# Edits to a minibinder against a DUF2493 protein

Our target is a DUF2493 domain-containing protein from Bacillales.

Target sequence: MPKVVVAGSRGFKDYKTLHDRLLANLKRFPKEEIEIVSGGARGADWLGEQFAKQYGLKLTVFPANWEEHGNSAGHMRNYDMAMYSDICFCFWDGKSRGTKGMIDLAVRTKMELHLYVV

Starting minibinder sequence: NLSPAQIEELLMREFEKLLEEIMKLVNEMREEFGPNFLLDIVVKGRPAEIGQQSKETVEELRQTKKEMKEAKLSQ

Backbone model:
């Protein structure tokens, strides 16, 4: 069952672009088998959650534990998502270091990476 | 003969080089055709596949840039 990370820059707000890209690349899977994985952040993460809601997909949220891990929380959350998941959609503004870190993790952990420079 | 860790390092170096080239092309496209240019890149899987897929992406971007420039000039 495909576990699909949707991540990206916190300023990304273009749902139509995200929707069309996810729909086009996930239609090969039965809808009931798709799980959307979110880091719970603003922007692309939140839009991925809305996509899961729109299509009734399973949604799993990996919140960062800022209280326990402080500044490392975002990276540790992203590492957990990469190890849990199979496919990664990243909507990157070309600048966000947090999103670049997710891209690097996706490549290192051999996920199927769909990178969109937005 | 390279260890798995050395192979992974070479993969990441090749990916970084290709990503730099991709970002250079994207910046050129945005300068010429506007800041809203959108780019799709698919990177899959194993070291050899990532290298090949990344090269194909760069070539597709160069072709897209050429086609958009031709369309703009025909306006």
């Amino acid at each position: 069952m495909p576990k699909v990370v949707v991540a990206g820059s916190r300023g990304f707000k273009d749902y139509k672009t995200l929707h069309d890209r996810l729909l086009a690349n996930l239609k090969r899977f039965p809808k009931e088998e798709i799980e959307i994985v979110s880091g719970g952040a603003r922007g692309a993460d939140w839009l991925g959650e809305q996509f899961a809601k729109q299509y009734g997909l399973k949604l799993t949220v990996f919140p960062a534990n800022w209280e326990e891990h402080g500044n490392s929380a975002g990276h540790m959350r992203n590492y957990d998502m990469a190890m849990y998941s199979d496919i990664c959609f990243c909507f990157w503004d070309g600048k966000s270091r947090g999103t670049k870190g997710m891209i690097d993790l996706a490549v290192r952990t051999k996920m199927e990476l769909h990178l969109y420079v937005v | 003969n390279l260890s798995p860790a050395q192979i992974e390092e070479l993969l990441m170096r090749e990916f970084e080089k290709l990503l730099e080239e991709i970002m250079k092309l994207v910046n050129e496209m945005r300068e010429e055709f506007g800041p809203n240019f959108l780019l799709d890149i698919v990177v899959k899987g194993r070291p050899a596949e990532i290298g090949q897929q990344s090269k194909e992406t760069v070539e597709e971007l160069r072709q897209t840039k050429k086609e958009m420039k031709e369309a703009k000039l025909s306006q």

Every structure and every change in binding described here is a computed prediction, and none is a measurement.

Round 1. We begin with p.Leu11Phe, in the binder's first helix, and predicted binding is about the same as for the starting design, our first baseline. Leu11 has no steady contact with the target, whereas the larger phenylalanine reaches the target's Val107. A ring against a valine is a reasonable hydrophobic pairing, but an added contact need not bring an advantage. We keep the leucine.

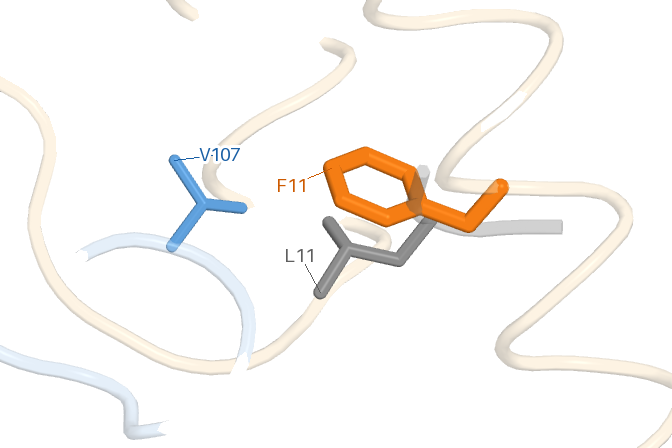
The p.Leu11Phe edit beside target Val107, with the old side chain in gray, the new one in orange and the target in blue. Each close-up shows one of several predicted models, with close polar atoms joined by dashes; only those that persist from model to model count as bonds in the text.

Round 2. Further along that helix, p.Glu16Pro leaves the design about as likely to bind, by the model. Glu16 forms a salt bridge with target Lys100 but also lies near the negative charge of target Asp104. Proline removes both the attraction and the repulsion, resting against Asp104 while its backbone hydrogen-bonds to Lys100. The binder shifts, so that its Glu20 pairs with target Arg97 while some contacts with target Val117 and Val118 disappear. Gains and losses may cancel, and the baseline stays.

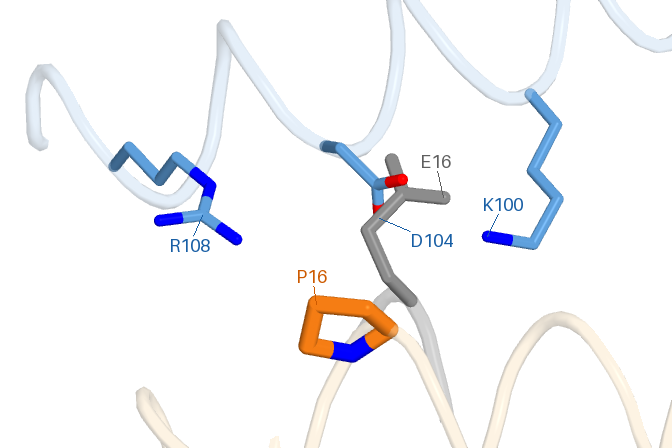
The p.Glu16Pro edit near target Lys100, Asp104 and Arg108, with the old binder laid onto the new pose.

Round 3. Next is p.Asp40Leu, in the loop leading to the binder's strand, with no appreciable effect on predicted binding. Asp40 lies against target Arg21 and Tyr116 and makes a salt bridge with the arginine. Leucine keeps only the tyrosine contact, while elsewhere the binder's Glu8 meets target Arg108. That salt bridge seems dispensable here, but the leucine offers no advantage, so Asp40 remains.

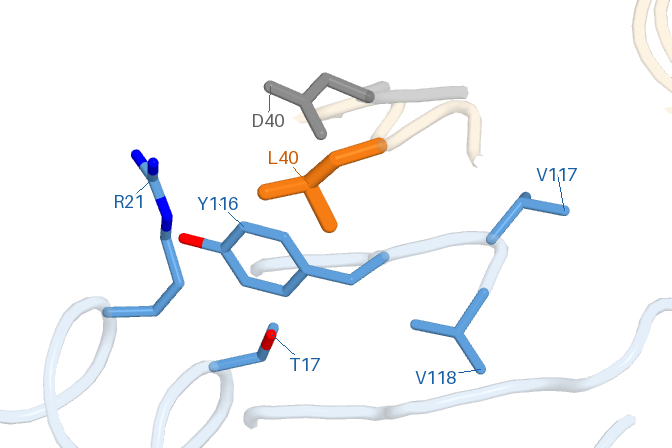
The p.Asp40Leu edit among target residues including Arg21 and Tyr116, with the old binder superposed on the new pose.

Round 4. Back in the first helix, p.Phe15Lys is predicted to diminish binding. Phe15 rests on Ile103 and Val107, a hydrophobic patch on a target helix. With lysine, the model cannot place the binder with confidence, so we have no new contacts to read. The likely problem is that this patch offers a charged group nothing in exchange for the water it would give up. We retain Phe15.

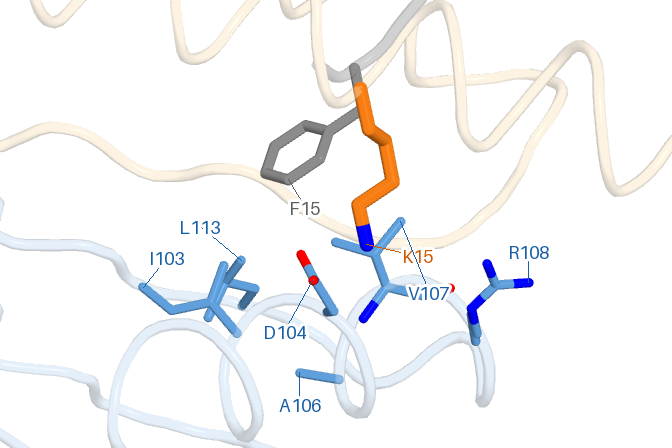
The p.Phe15Lys variant laid onto the earlier pose, with target Ile103, Val107 and their neighbors.

Round 5. One helical turn along, p.Leu19Phe makes binding neither more nor less likely, by the model. Leu19 sits against target Trp92 and Lys100. Phenylalanine preserves both contacts and also reaches target Leu115. The site apparently has room for a larger hydrophobic group without rewarding the extra bulk, and the edit is not carried forward.

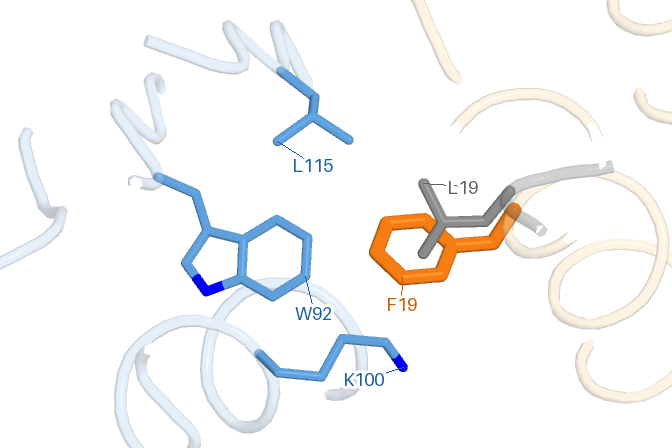
The p.Leu19Phe edit with target Trp92, Lys100 and Leu115.

Round 6. Just beyond the binder's strand we have p.Lys44Met, and predicted binding holds level. Lys44 forms a salt bridge with target Glu112, but it is also close to the positively charged target Arg28. Methionine, long and neutral, still touches Glu112 and has neither charge interaction. As in round 2, losing a repulsion may offset losing an attraction. The baseline keeps its lysine.

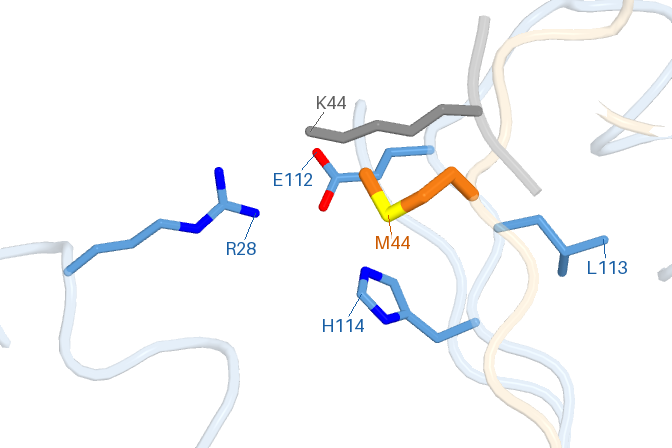
The p.Lys44Met edit with target Arg28, Glu112, Leu113 and His114.

Round 7. With p.Leu19Gln, the design is less likely to bind, by the model. Where leucine lies against target Trp92 and Lys100, the glutamine variant gives no reliable arrangement of the complex. Glutamine is roughly the size of leucine, but it ends in an amide that needs hydrogen-bond partners. Since phenylalanine is tolerated, we can infer that polarity is the trouble. Leu19 stays.

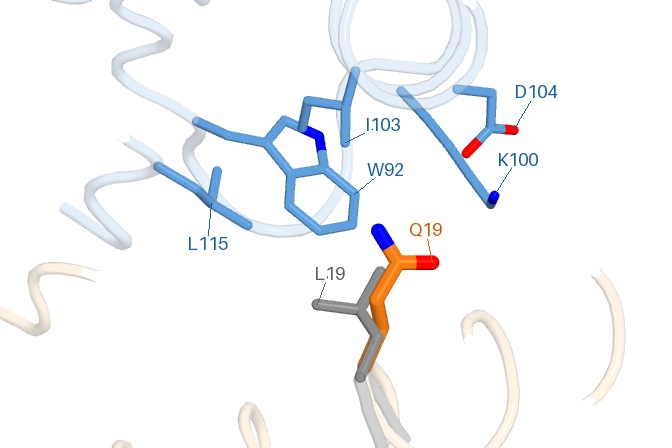
The p.Leu19Gln edit amid target residues including Trp92, Lys100 and Leu115.

Round 8. Late in the first helix, p.Arg30Trp is predicted to leave binding much as it is. Arg30 hydrogen-bonds to the backbone of Val118, the last residue of the target chain. Tryptophan instead lays its broad ring against target Val117 and Val118, and the backbone hydrogen bond between binder Leu39 and Val117 is lost. This looks like an even trade of polar for hydrophobic contact, and we stay with arginine.

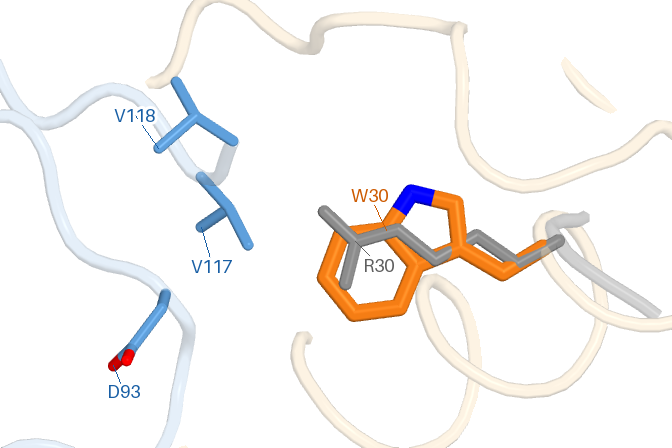
The p.Arg30Trp edit with target Asp93, Val117 and Val118.

Round 9. We return to binder position 15 with p.Phe15Leu, which is about as likely to bind as the baseline, by the model. The smaller leucine still touches target Val107 but no longer reaches Ile103. Compare that with the lysine of round 4: the position seems to need hydrophobic character more than it needs an aromatic ring. With no gain from the swap, Phe15 remains.

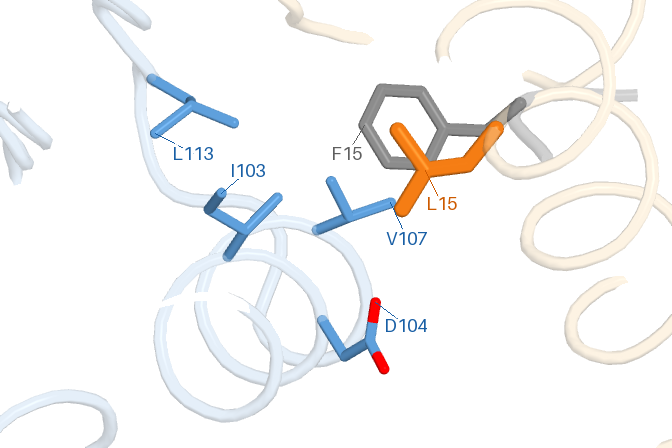
The p.Phe15Leu edit with target Ile103, Asp104, Val107 and Leu113.

Round 10. Now take p.Leu19Ser, which the model expects to diminish binding. The binder's placement becomes uncertain, so we can only reason from the leucine's contacts with target Trp92 and Lys100. Serine is short and polar, and probably covers neither the tryptophan ring nor the hydrocarbon stem of the lysine. Both polar replacements here fall behind while the hydrophobic one holds level. We keep Leu19.

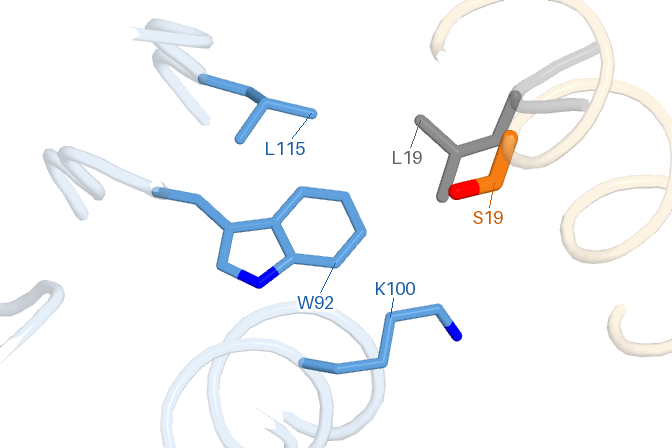
The p.Leu19Ser edit with target Trp92, Lys100 and Leu115.

Round 11. Another turn along the first helix, p.Met23Val is predicted to boost binding greatly. Valine touches the same target residues as methionine: Trp92, Gly94 and Val117. The differences appear nearby, where binder Arg30 settles against target Val118, binder Leu38 moves from Val118 to target Tyr116, and binder Asp40 hydrogen-bonds to that tyrosine. Binder Leu39 loses its backbone hydrogen bond with Val117. Perhaps a compact, less flexible side chain lets this region seat better, although the contacts do not establish that. The Val23 design becomes our baseline.

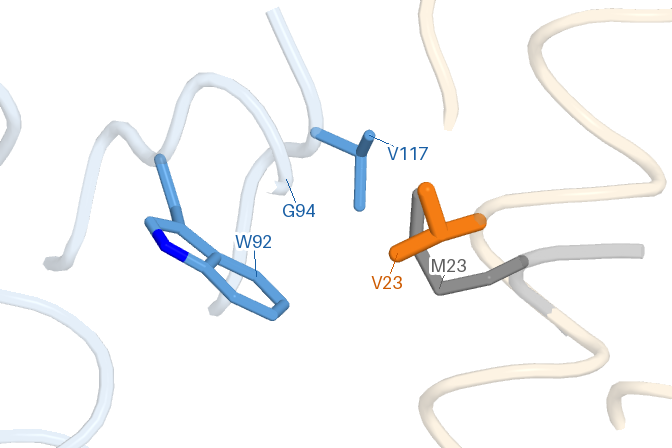
The p.Met23Val edit with target Trp92, Gly94 and Val117.

Round 12. On this new baseline, p.Ile41Val makes little difference to predicted binding. Ile41 belongs to the binder's strand, which pairs with a target strand, and it meets target Leu115 through both backbone hydrogen bonding and side-chain contact. Valine does the same. Both residues are beta-branched and well suited to strands, which may be why one carbon matters so little. Ile41 is retained.

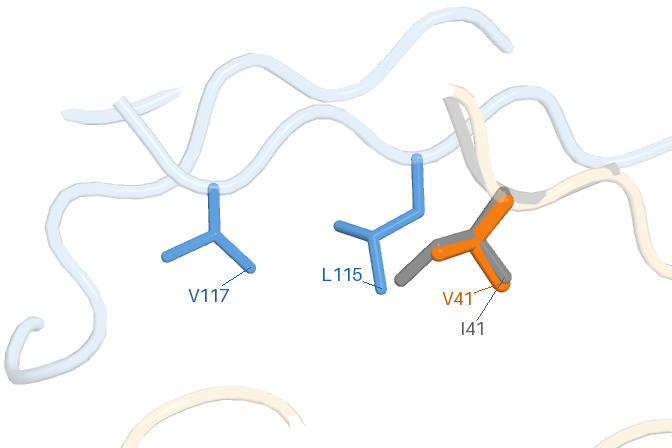
The p.Ile41Val edit with target Leu115 and Val117.

Round 13. The edit p.Phe15Arg makes the design far less likely to bind, by the model. In place of phenylalanine's contacts with target Ile103 and Val107, we get a complex too uncertain to interpret. Arginine has length, but its charged, strongly hydrated tip is presumably a poor match for those hydrocarbon side chains. That reading agrees with both the lysine and the leucine results, and the edit is dropped.

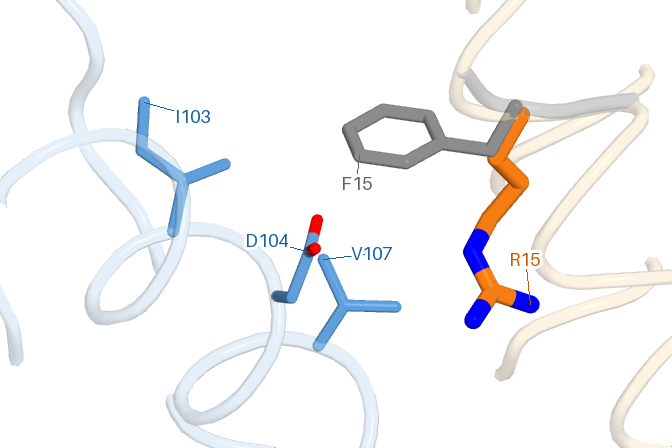
The p.Phe15Arg variant laid onto the earlier pose, with target Ile103, Asp104 and Val107.

Round 14. In the binder's strand, p.Val43Phe gives a large predicted boost to binding. Like valine, phenylalanine hydrogen-bonds through its backbone to the backbone of target Leu113 and leans its side chain on that residue. Elsewhere, binder Asp40 gains a hydrogen bond to target Asn25. The partner at position 43 is unchanged, so the contacts hardly explain the size of the effect, though the larger ring may cover the leucine more fully. We carry Phe43 forward with Val23.

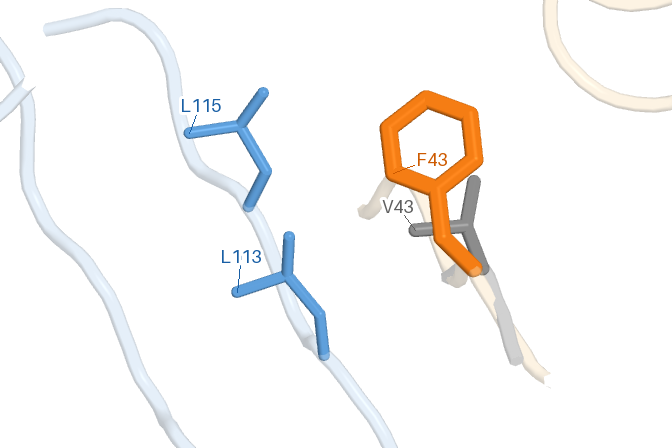
The p.Val43Phe edit with target Leu113 and Leu115.

Round 15. In the loop before the strand, p.Leu39Pro makes the design more likely to bind, by the model. Leucine and proline both merely graze target Leu115 and Tyr116, so we look elsewhere. Binder Leu38 gains a backbone hydrogen bond to target Arg21 and contact with Val118, binder Glu8 forms a salt bridge with target Arg108, and binder Arg46 is no longer near the like charge of target Lys110. Against that, hydrogen bonds from binder Arg30 to the target's Val117 backbone and from binder Asp40 to target Asn25 are lost. Proline restricts the backbone and may hold the loop in a favorable shape. It joins the baseline.

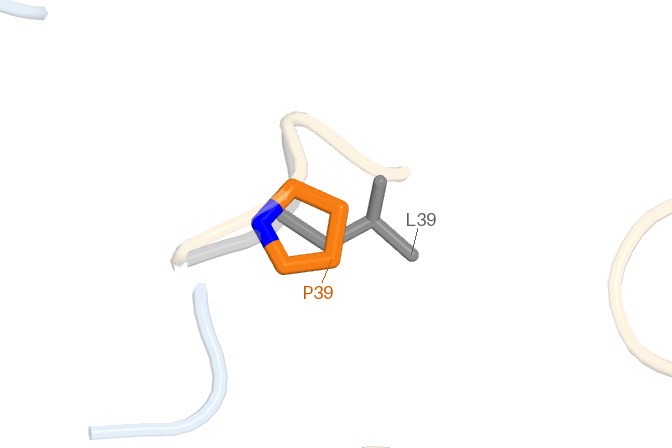
The p.Leu39Pro edit, with no target residue close enough to be drawn.

Round 16. At the same position, p.Pro39Ile is predicted to diminish binding. Isoleucine also only brushes target Leu115 and Tyr116, but the contacts that binder Leu38 and Glu8 gain with proline disappear. Binder Arg30 recovers its hydrogen bond to target Val117 and binder Asp40 forms a salt bridge with target Arg21, apparently without making up the difference. This supports the idea that position 39 acts through loop shape. Pro39 stays.

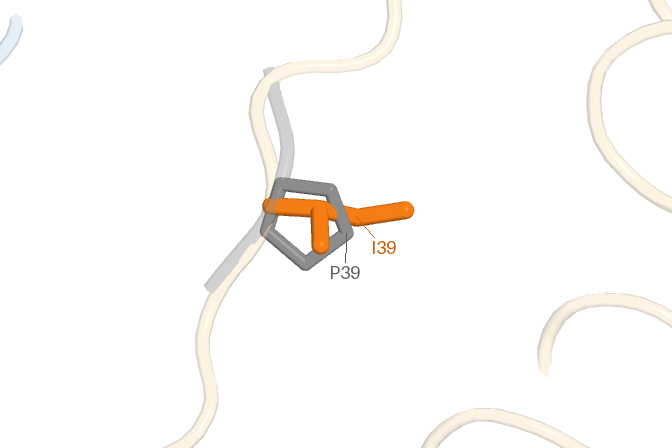
The p.Pro39Ile edit, with no target residue near enough to appear.

Round 17. In the binder's second helix, p.Arg62Lys leaves predicted binding essentially unchanged. Neither side chain makes lasting contact with the target, and both are positively charged. We would expect little from a conservative swap away from the interface, and the baseline stands.

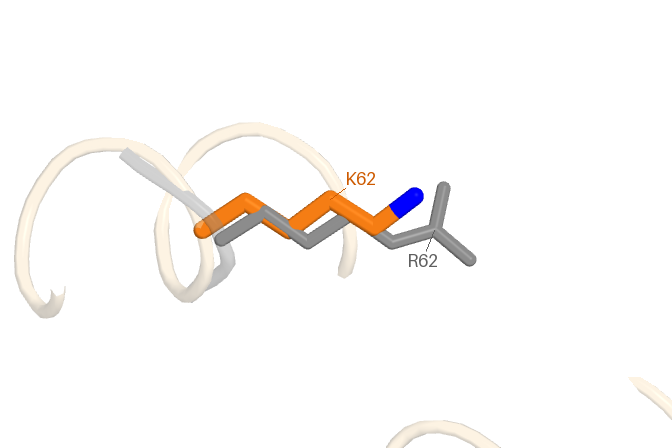
The p.Arg62Lys edit, with no target residue within drawing range.

The best design overall carries p.Met23Val, p.Leu39Pro and p.Val43Phe. By the model, it is far more likely to bind than the starting design, and its interface is predicted with confidence.

Final sequence: NLSPAQIEELLMREFEKLLEEIVKLVNEMREEFGPNFLPDIVFKGRPAEIGQQSKETVEELRQTKKEMKEAKLSQ

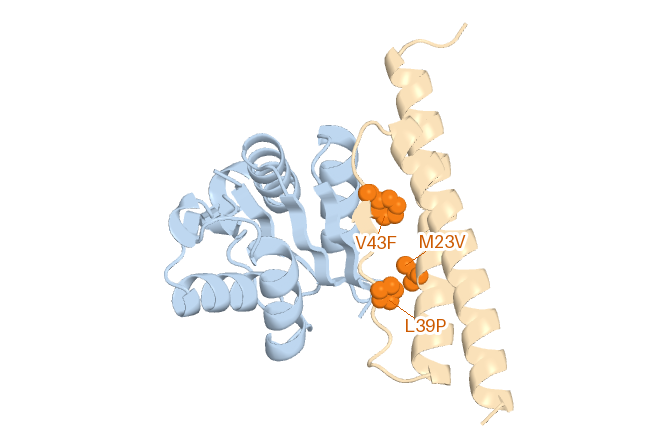
The whole final complex, with the target in pale blue, the binder in pale orange and the side chains that differ from the start as orange spheres.

So what does this target want from a binder? The predictions favor a hydrophobic stripe along the binder's first helix. Position 15 takes phenylalanine or leucine against the target patch around Val107, and position 19 takes either against target Trp92 and Lys100. At position 23, facing target Trp92, Gly94 and Val117, compact valine is strongly preferred to methionine.

They also favor a binder strand whose backbone pairs with target Leu113 and Leu115, with isoleucine or valine at position 41 and the larger phenylalanine at 43. The best size therefore depends on the site. In the preceding loop, proline at 39 does better than leucine or isoleucine, probably by positioning its neighbors.

Salt bridges from binder positions 16, 40 and 44 each look replaceable in the starting design, and extra bulk at 11, 19 or 30 brings no predicted benefit. What the predictions advise against is a positive charge at 15, a polar side chain at 19, and giving up the proline at 39.